Substitutions in a minibinder against a bacterial HicB-like antitoxin

The target is a bacterial HicB-like antitoxin domain-containing protein.

Target sequence: MGKTKITNEQKPQFVQGMPLLNIYIIKDNGKYMVKCPELDIVTEMDTAEQALDAILEIIREYSEDYRNREEIFIKSPNRFHHKPYVDKVLECKDKWELCELITVKYGHIYIR

Starting binder: GEEELENMIISYVENADKYKSMEEVLKAFAKEYEKFLKKENLSFEEALRAYRKAADKLIKEIKKDEYKAEVLLDIQSIVRSMWHRIKGR

Backbone model:
Amino acid sequence: MGKTKITNEQKPQFVQGMPLLNIYIIKDNGKYMVKCPELDIVTEMDTAEQALDAILEIIREYSEDYRNREEIFIKSPNRFHHKPYVDKVLECKDKWELCELITVKYGHIYIR
Amino acid sequence: GEEELENMIISYVENADKYKSMEEVLKAFAKEYEKFLKKENLSFEEALRAYRKAADKLIKEIKKDEYKAEVLLDIQSIVRSMWHRIKGR
Repeated sequence: MGKTKITNEQKPQFVQGMPLLNIYIIKDNGKYMVKCPELDIVTEMDTAEQALDAILEIIREYSEDYRNREEIFIKSPNRFHHKPYVDKVLECKDKWELCELITVKYGHIYIR
Repeated sequence: GEEELENMIISYVENADKYKSMEEVLKAFAKEYEKFLKKENLSFEEALRAYRKAADKLIKEIKKDEYKAEVLLDIQSIVRSMWHRIKGR
């Protein structure tokens, strides 16, 4: 039986191999800050669930902006390397497919 | 609220070359944005929409001016990070 096919692509906790995006969660002053370092995105909300939902939305919105104005993003020294991630994000049809591209780390929100 | 931020972003990008450096224009924007956030009830979605609309209006200028394009992209980072520092608490 192909263990990698069963454990990797059907599990919500991570994609086997390197995850495409990491989401770090830190509790800070009674709120939850979340960061996606691959796209340099940060947000903060009252609950971890709200923060996770928010950063997923921002990732999608950033990716759409990137594609809509790709010619300026690809020339930016700090952002040209975002393109492979952006392209993968935009391939996602819904929130569930986007969730398959991420690994949530640090704190008590580890999706298994 | 949202339109005021949109116009603020446009103004700073269009006038970026009047500052001594990129650091100076970004510091000036951040200072005005902080005051704006403290007096306005602006949601994160509204802030992001303001940025997007500003970028759409600036697109022809920033395509031919790489310095102003970079200022606009750095302003996006400031819009997100400072909103959370001021409002996300």

Every structure and every change in binding described here is a computational prediction, not an experimental observation.

1. What happens if the starting binder takes D56Y, L73M and R89T together? Its D56 forms a salt bridge with target R69, L73 rests against target I72, F73 and R79, and the terminal R89 grazes target D46. The design ranks far lower than the start, which remains the current lead. No reliable bound arrangement emerges. Losing the charge pair or reshaping the leucine contact could be responsible, but the effects cannot be separated.

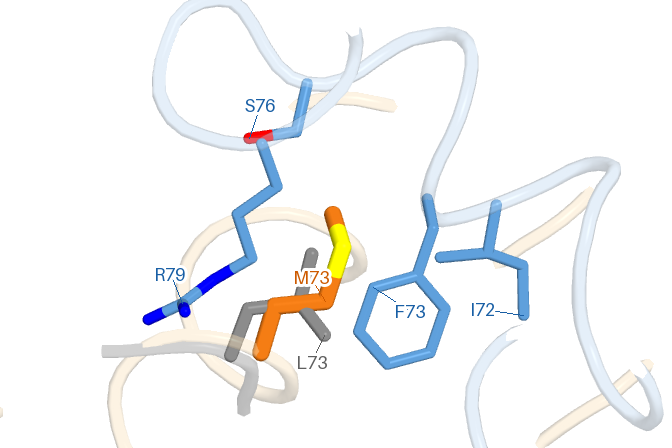
L73M beside target I72, F73, S76 and R79, with the old side chain gray, the new one orange and target residues blue. Here and below, any dashes link polar atoms that lie close in one sampled model; some don't hold up in repeat predictions, and the text doesn't count them.

2. How does the binder fare with two tryptophans, R52W and D74W? R52, in helix 3, only brushes target R69, while D74, in helix 4, pairs with target R79. The calculation strongly disfavors this design, and it is set aside. The binder cannot be placed with confidence, perhaps because a salt bridge is gone or because the large rings do not fit.

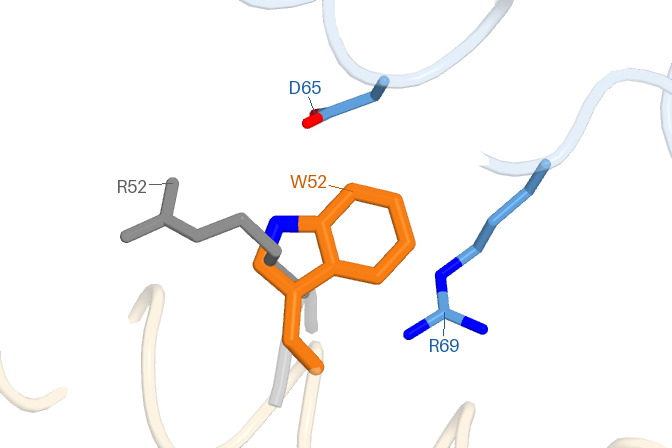
R52W with target D65 and R69.

3. What about I62H, E70D and G88D? Binder I62 lies against target I72, E70 hydrogen-bonds to target S76 and pairs with target R79, and G88 has no consistent partner. This design scores far below the current lead, and its position on the target is uncertain. Aspartate keeps the charge of glutamate but has less reach, which may matter, although either of the other substitutions could also be at fault.

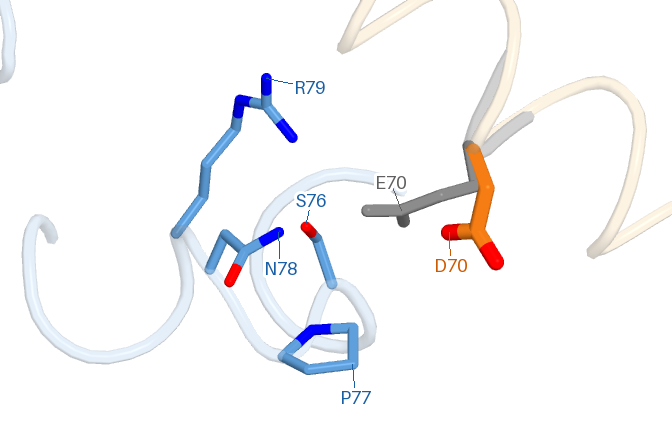
E70D, laid onto the earlier design's pose, near target S76, P77, N78 and R79.

4. What does H84Y do on its own? This histidine, late in helix 4, makes only glancing contact with target T43 and E44. The design ranks far higher and becomes the current lead. Y84 settles against target M45, A54 and I58, so the larger ring probably covers a nonpolar patch, between a strand and a helix, that histidine left largely unused.

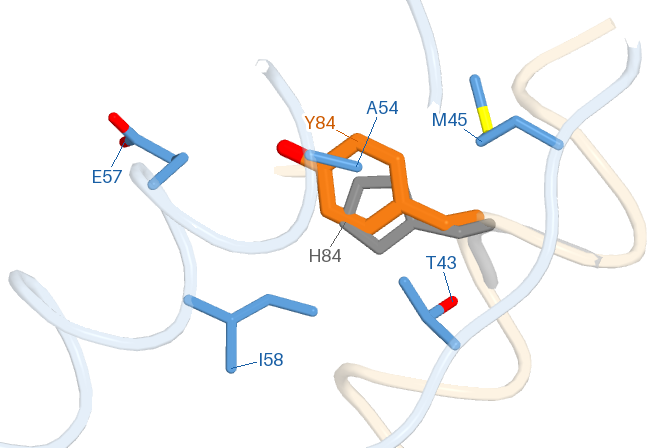
H84Y, with the old binder laid onto the new pose, among target T43, M45, A54, E57 and I58.

5. What follows from reversing a charge with D74K? In the current lead, D74 forms a salt bridge with target R79. The substitution is predicted to be severely damaging and is not kept. K74 puts a positive charge close to that same arginine, most likely turning an attraction into a repulsion.

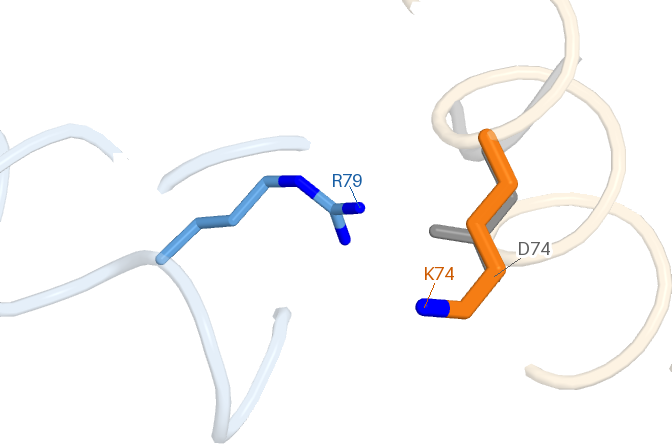
D74K next to target R79.

6. How do two isoleucines, L48I and A69I, compare with the current lead? Binder L48, in helix 3, leans on target E61, and A69, in helix 4, just reaches target I72. The pair is favored by the calculation, and both are carried forward. Each isoleucine keeps much the same contact as its predecessor. Elsewhere, binder F44 now meets target E61, while binder I62 and K63 no longer pack against target I72 and E71. The binder may sit a little differently, but the contacts do not explain the gain.

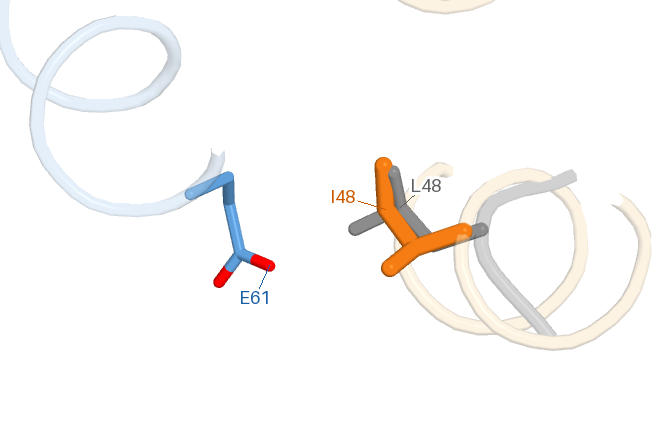
L48I against target E61.

7. What if an aromatic ring enters helix 4 through L73Y? The leucine nestles among target I72, F73 and R79. The design ranks far lower, so the current lead stands. No dependable complex is predicted. Since this is the only substitution, a reasonable inference is that the site suits a compact nonpolar side chain and has trouble accommodating the bulk or hydroxyl group of tyrosine.

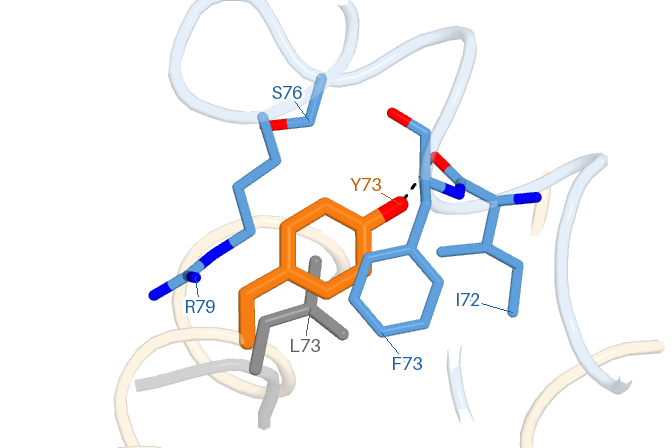
L73Y among target I72, F73, S76 and R79.

8. Does the answer change when L73Y comes with I48K? Binder I48 contacts target E61, and L73 again starts among target I72, F73 and R79. This design also scores far below the current lead, with no trustworthy placement. Lysine could in principle pair with the glutamate, but L73Y alone is enough for a large drop, so I48K cannot be judged.

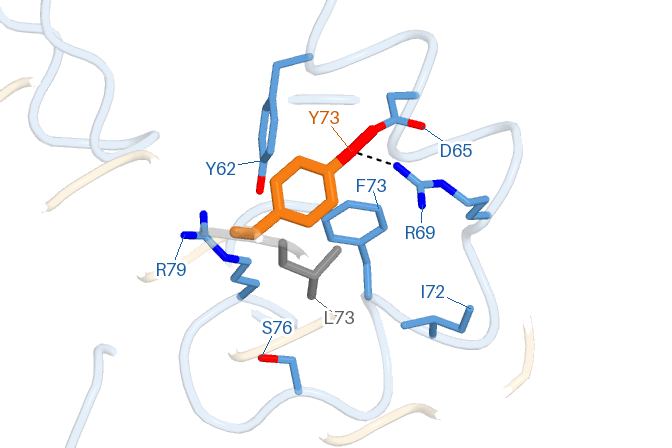
L73Y with target Y62, D65, R69, I72, F73, S76 and R79.

9. Where do I69V, R80K and Y84H leave the design? Binder I69 skims target I72, R80 lies along target I58 and Y62, and Y84 covers target M45, A54, E57 and I58. The combination is strongly disfavored and is dropped. V69 remains marginal, and K80 trades target Y62 for a salt bridge with target E61. H84 hydrogen-bonds to target E57 but loses target M45, while binder S81 loses its bond to the backbone of target V42. Undoing H84Y probably explains much of the fall, given its earlier effect alone, though the others may contribute.

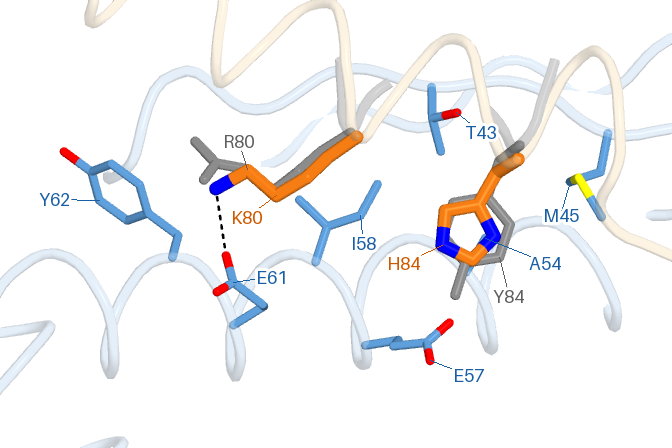
Y84H and R80K with target T43, M45, A54, E57, I58, E61 and Y62.

10. What should we expect from F44H and S81L? Binder F44, in helix 3, rests on target E57 and E61. S81 hydrogen-bonds to the backbone of target V42, and its own backbone bonds to target T43. The design ranks far below the current lead. H44 hardly reaches the glutamates, and L81 presses against target V42 and I58 without the serine's hydrogen bonds. Binder R80 gains a salt bridge with target E61, which apparently cannot offset the lost strand bonds, the weaker ring contact, or both.

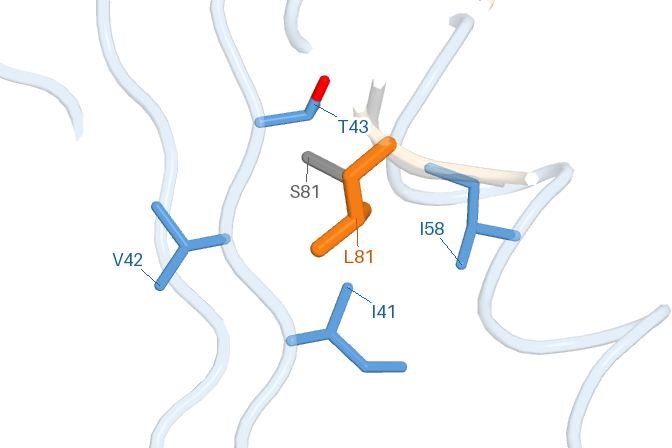
S81L beside target I41, V42, T43 and I58.

11. How does R52H play out? In the current lead, R52 forms salt bridges with target E61, E64 and D65, and also sits near the positive target R69. The substitution is predicted to be tolerated, ranking about level, and the lead keeps its arginine. H52 hydrogen-bonds to target E61 and R69 and lies against target D65. These contacts, with relief from the like charge, may balance the lost salt bridges.

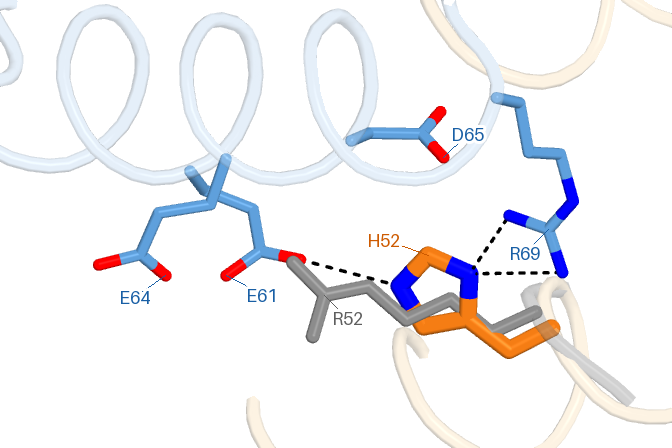
R52H among target E61, E64, D65 and R69.

12. What is the effect of exchanging an acid for an amide with E70N? Binder E70 touches and hydrogen-bonds to S76 in a target loop, and pairs with target R79. The design scores below the current lead and is not kept. N70 preserves the hydrogen bond but gives up the packing and the salt bridge, suggesting that the length and charge of glutamate add something beyond that bond.

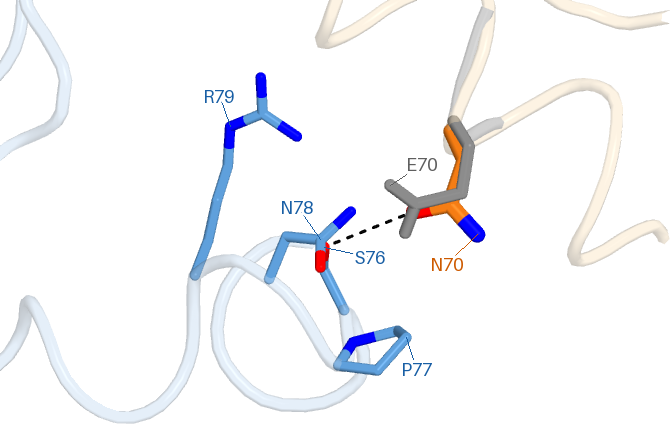
E70N beside target S76, P77, N78 and R79.

13. What comes of combining L73G and Q76D in helix 4? L73 sits against target I72, F73 and R79, and binder Q76 hydrogen-bonds to target D65. The pair is predicted to be highly damaging, leaving the lead unchanged. The bound geometry is unresolved. Glycine removes the nonpolar side chain, and aspartate would bring one acid toward another, so either could account for the result.

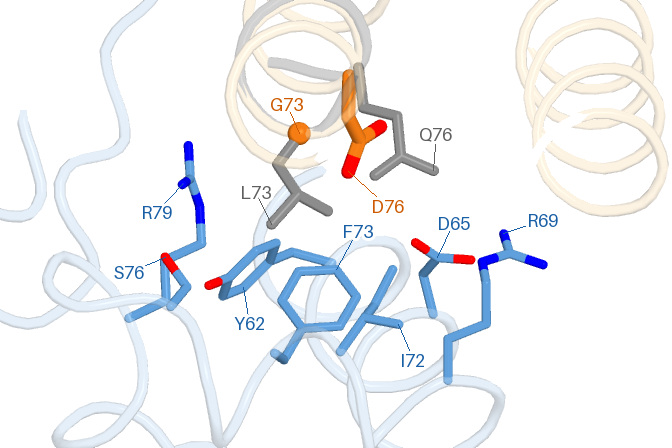
L73G and Q76D, laid onto the earlier design's pose, with target D65, R69, I72, F73 and R79.

14. How do I59D, S81Q and R89M fare together? Binder I59, in helix 3, contacts target R69 and I72, S81 bonds to the target strand at V42 and T43, and R89 brushes target M45. The set is predicted to be advantageous, and the design becomes the current lead. D59 stays against target I72 and forms a salt bridge with target R69, which loses its bridge to binder D56 but gains a hydrogen bond with binder Q76. Q81 keeps the strand bonds and adds packing against target V42, while M89 only skims target D46 and Q50. The new charge pair and the fuller strand contact are plausible causes, but neither is tested alone.

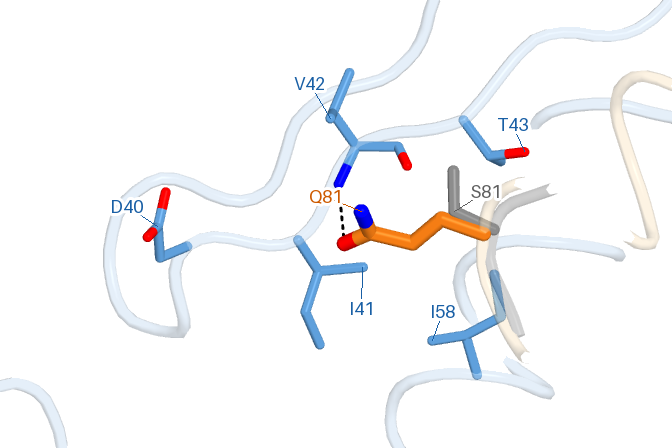
S81Q with target D40, I41, V42, T43 and I58.

15. What does a larger side chain do in A55L? This helix 3 alanine lies against target R69. The calculation strongly disfavors the substitution, and alanine stays. L55 still touches the arginine, and salt bridges form from binder R52 and R80 to target D65 and from binder D56 to target R69. However, the hydrogen bonds from binder Y51 to target E61 and from binder Q76 to target R69 disappear. Leucine probably crowds a close approach and rearranges its neighbors, at a cost the added salt bridges do not repay.

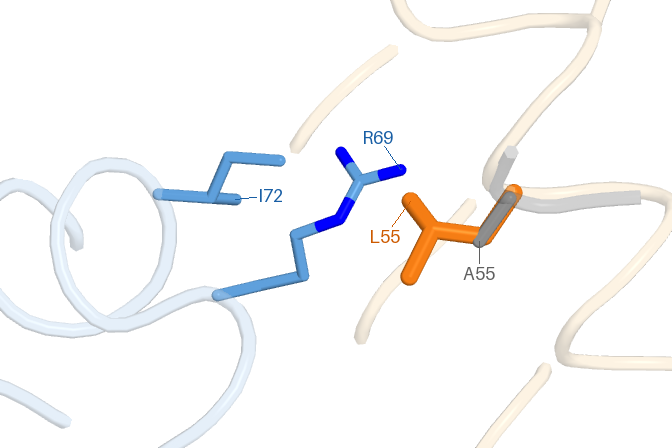
A55L next to target R69 and I72.

16. What happens with Q76V and R80D? Binder Q76 hydrogen-bonds to target D65 and R69, and R80 stretches across target I58, E61 and Y62. The design ranks far lower than the current lead and yields no credible bound structure. The valine side chain cannot form hydrogen bonds, and aspartate would put a short, negative group near target E61. Either change may explain the loss.

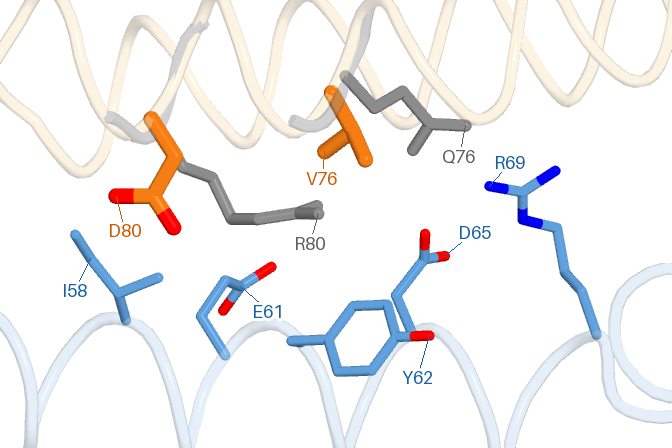
R80D and Q76V, laid onto the earlier design's pose, with target I58, E61, Y62, D65 and R69.

The best overall is design 14, which carries L48I, I59D, A69I, S81Q, H84Y and R89M and ranks far higher than the start.

Its sequence: GEEELENMIISYVENADKYKSMEEVLKAFAKEYEKFLKKENLSFEEAIRAYRKAADKLDKEIKKDEYKIEVLLDIQSIVRQMWYRIKGM

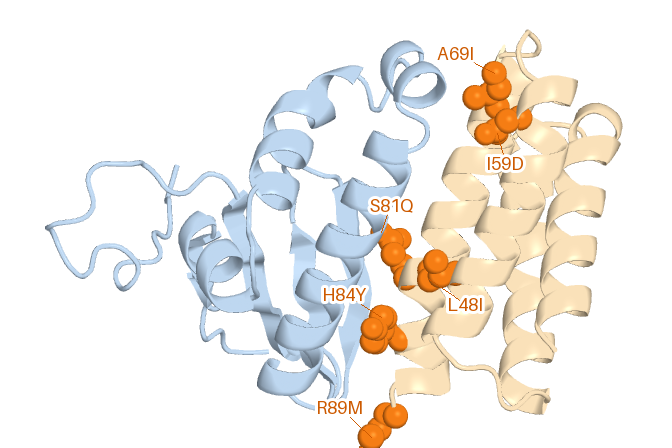
The whole final complex, with the target pale blue, the binder pale orange and side chains that differ from the start as orange spheres.

What, then, does this target want from a binder? The predictions favor a helix 4 with two packing anchors: leucine at 73 against target I72, F73 and R79, and tyrosine at 84 over target M45, A54 and I58. They also favor acids at binder positions 70 and 74, facing target R79. Single substitutions support each of these preferences. Less directly, they favor glutamine at 76 bonding to target D65 and R69, arginine at 80 lying across target I58 and Y62, and a polar residue such as glutamine at 81 bonding to the target strand.

On helix 3, the predictions favor a small residue at 55. The best design also sets F44, I48 and Y51 along target E57 and E61, and D59 beside target R69, although their separate contributions are untested. Position 52 accepts arginine or histidine. The changes to avoid, by these calculations, are tyrosine at 73, added bulk at 55, a positive charge at 74, loss of the acid at 70 and histidine in place of tyrosine at 84.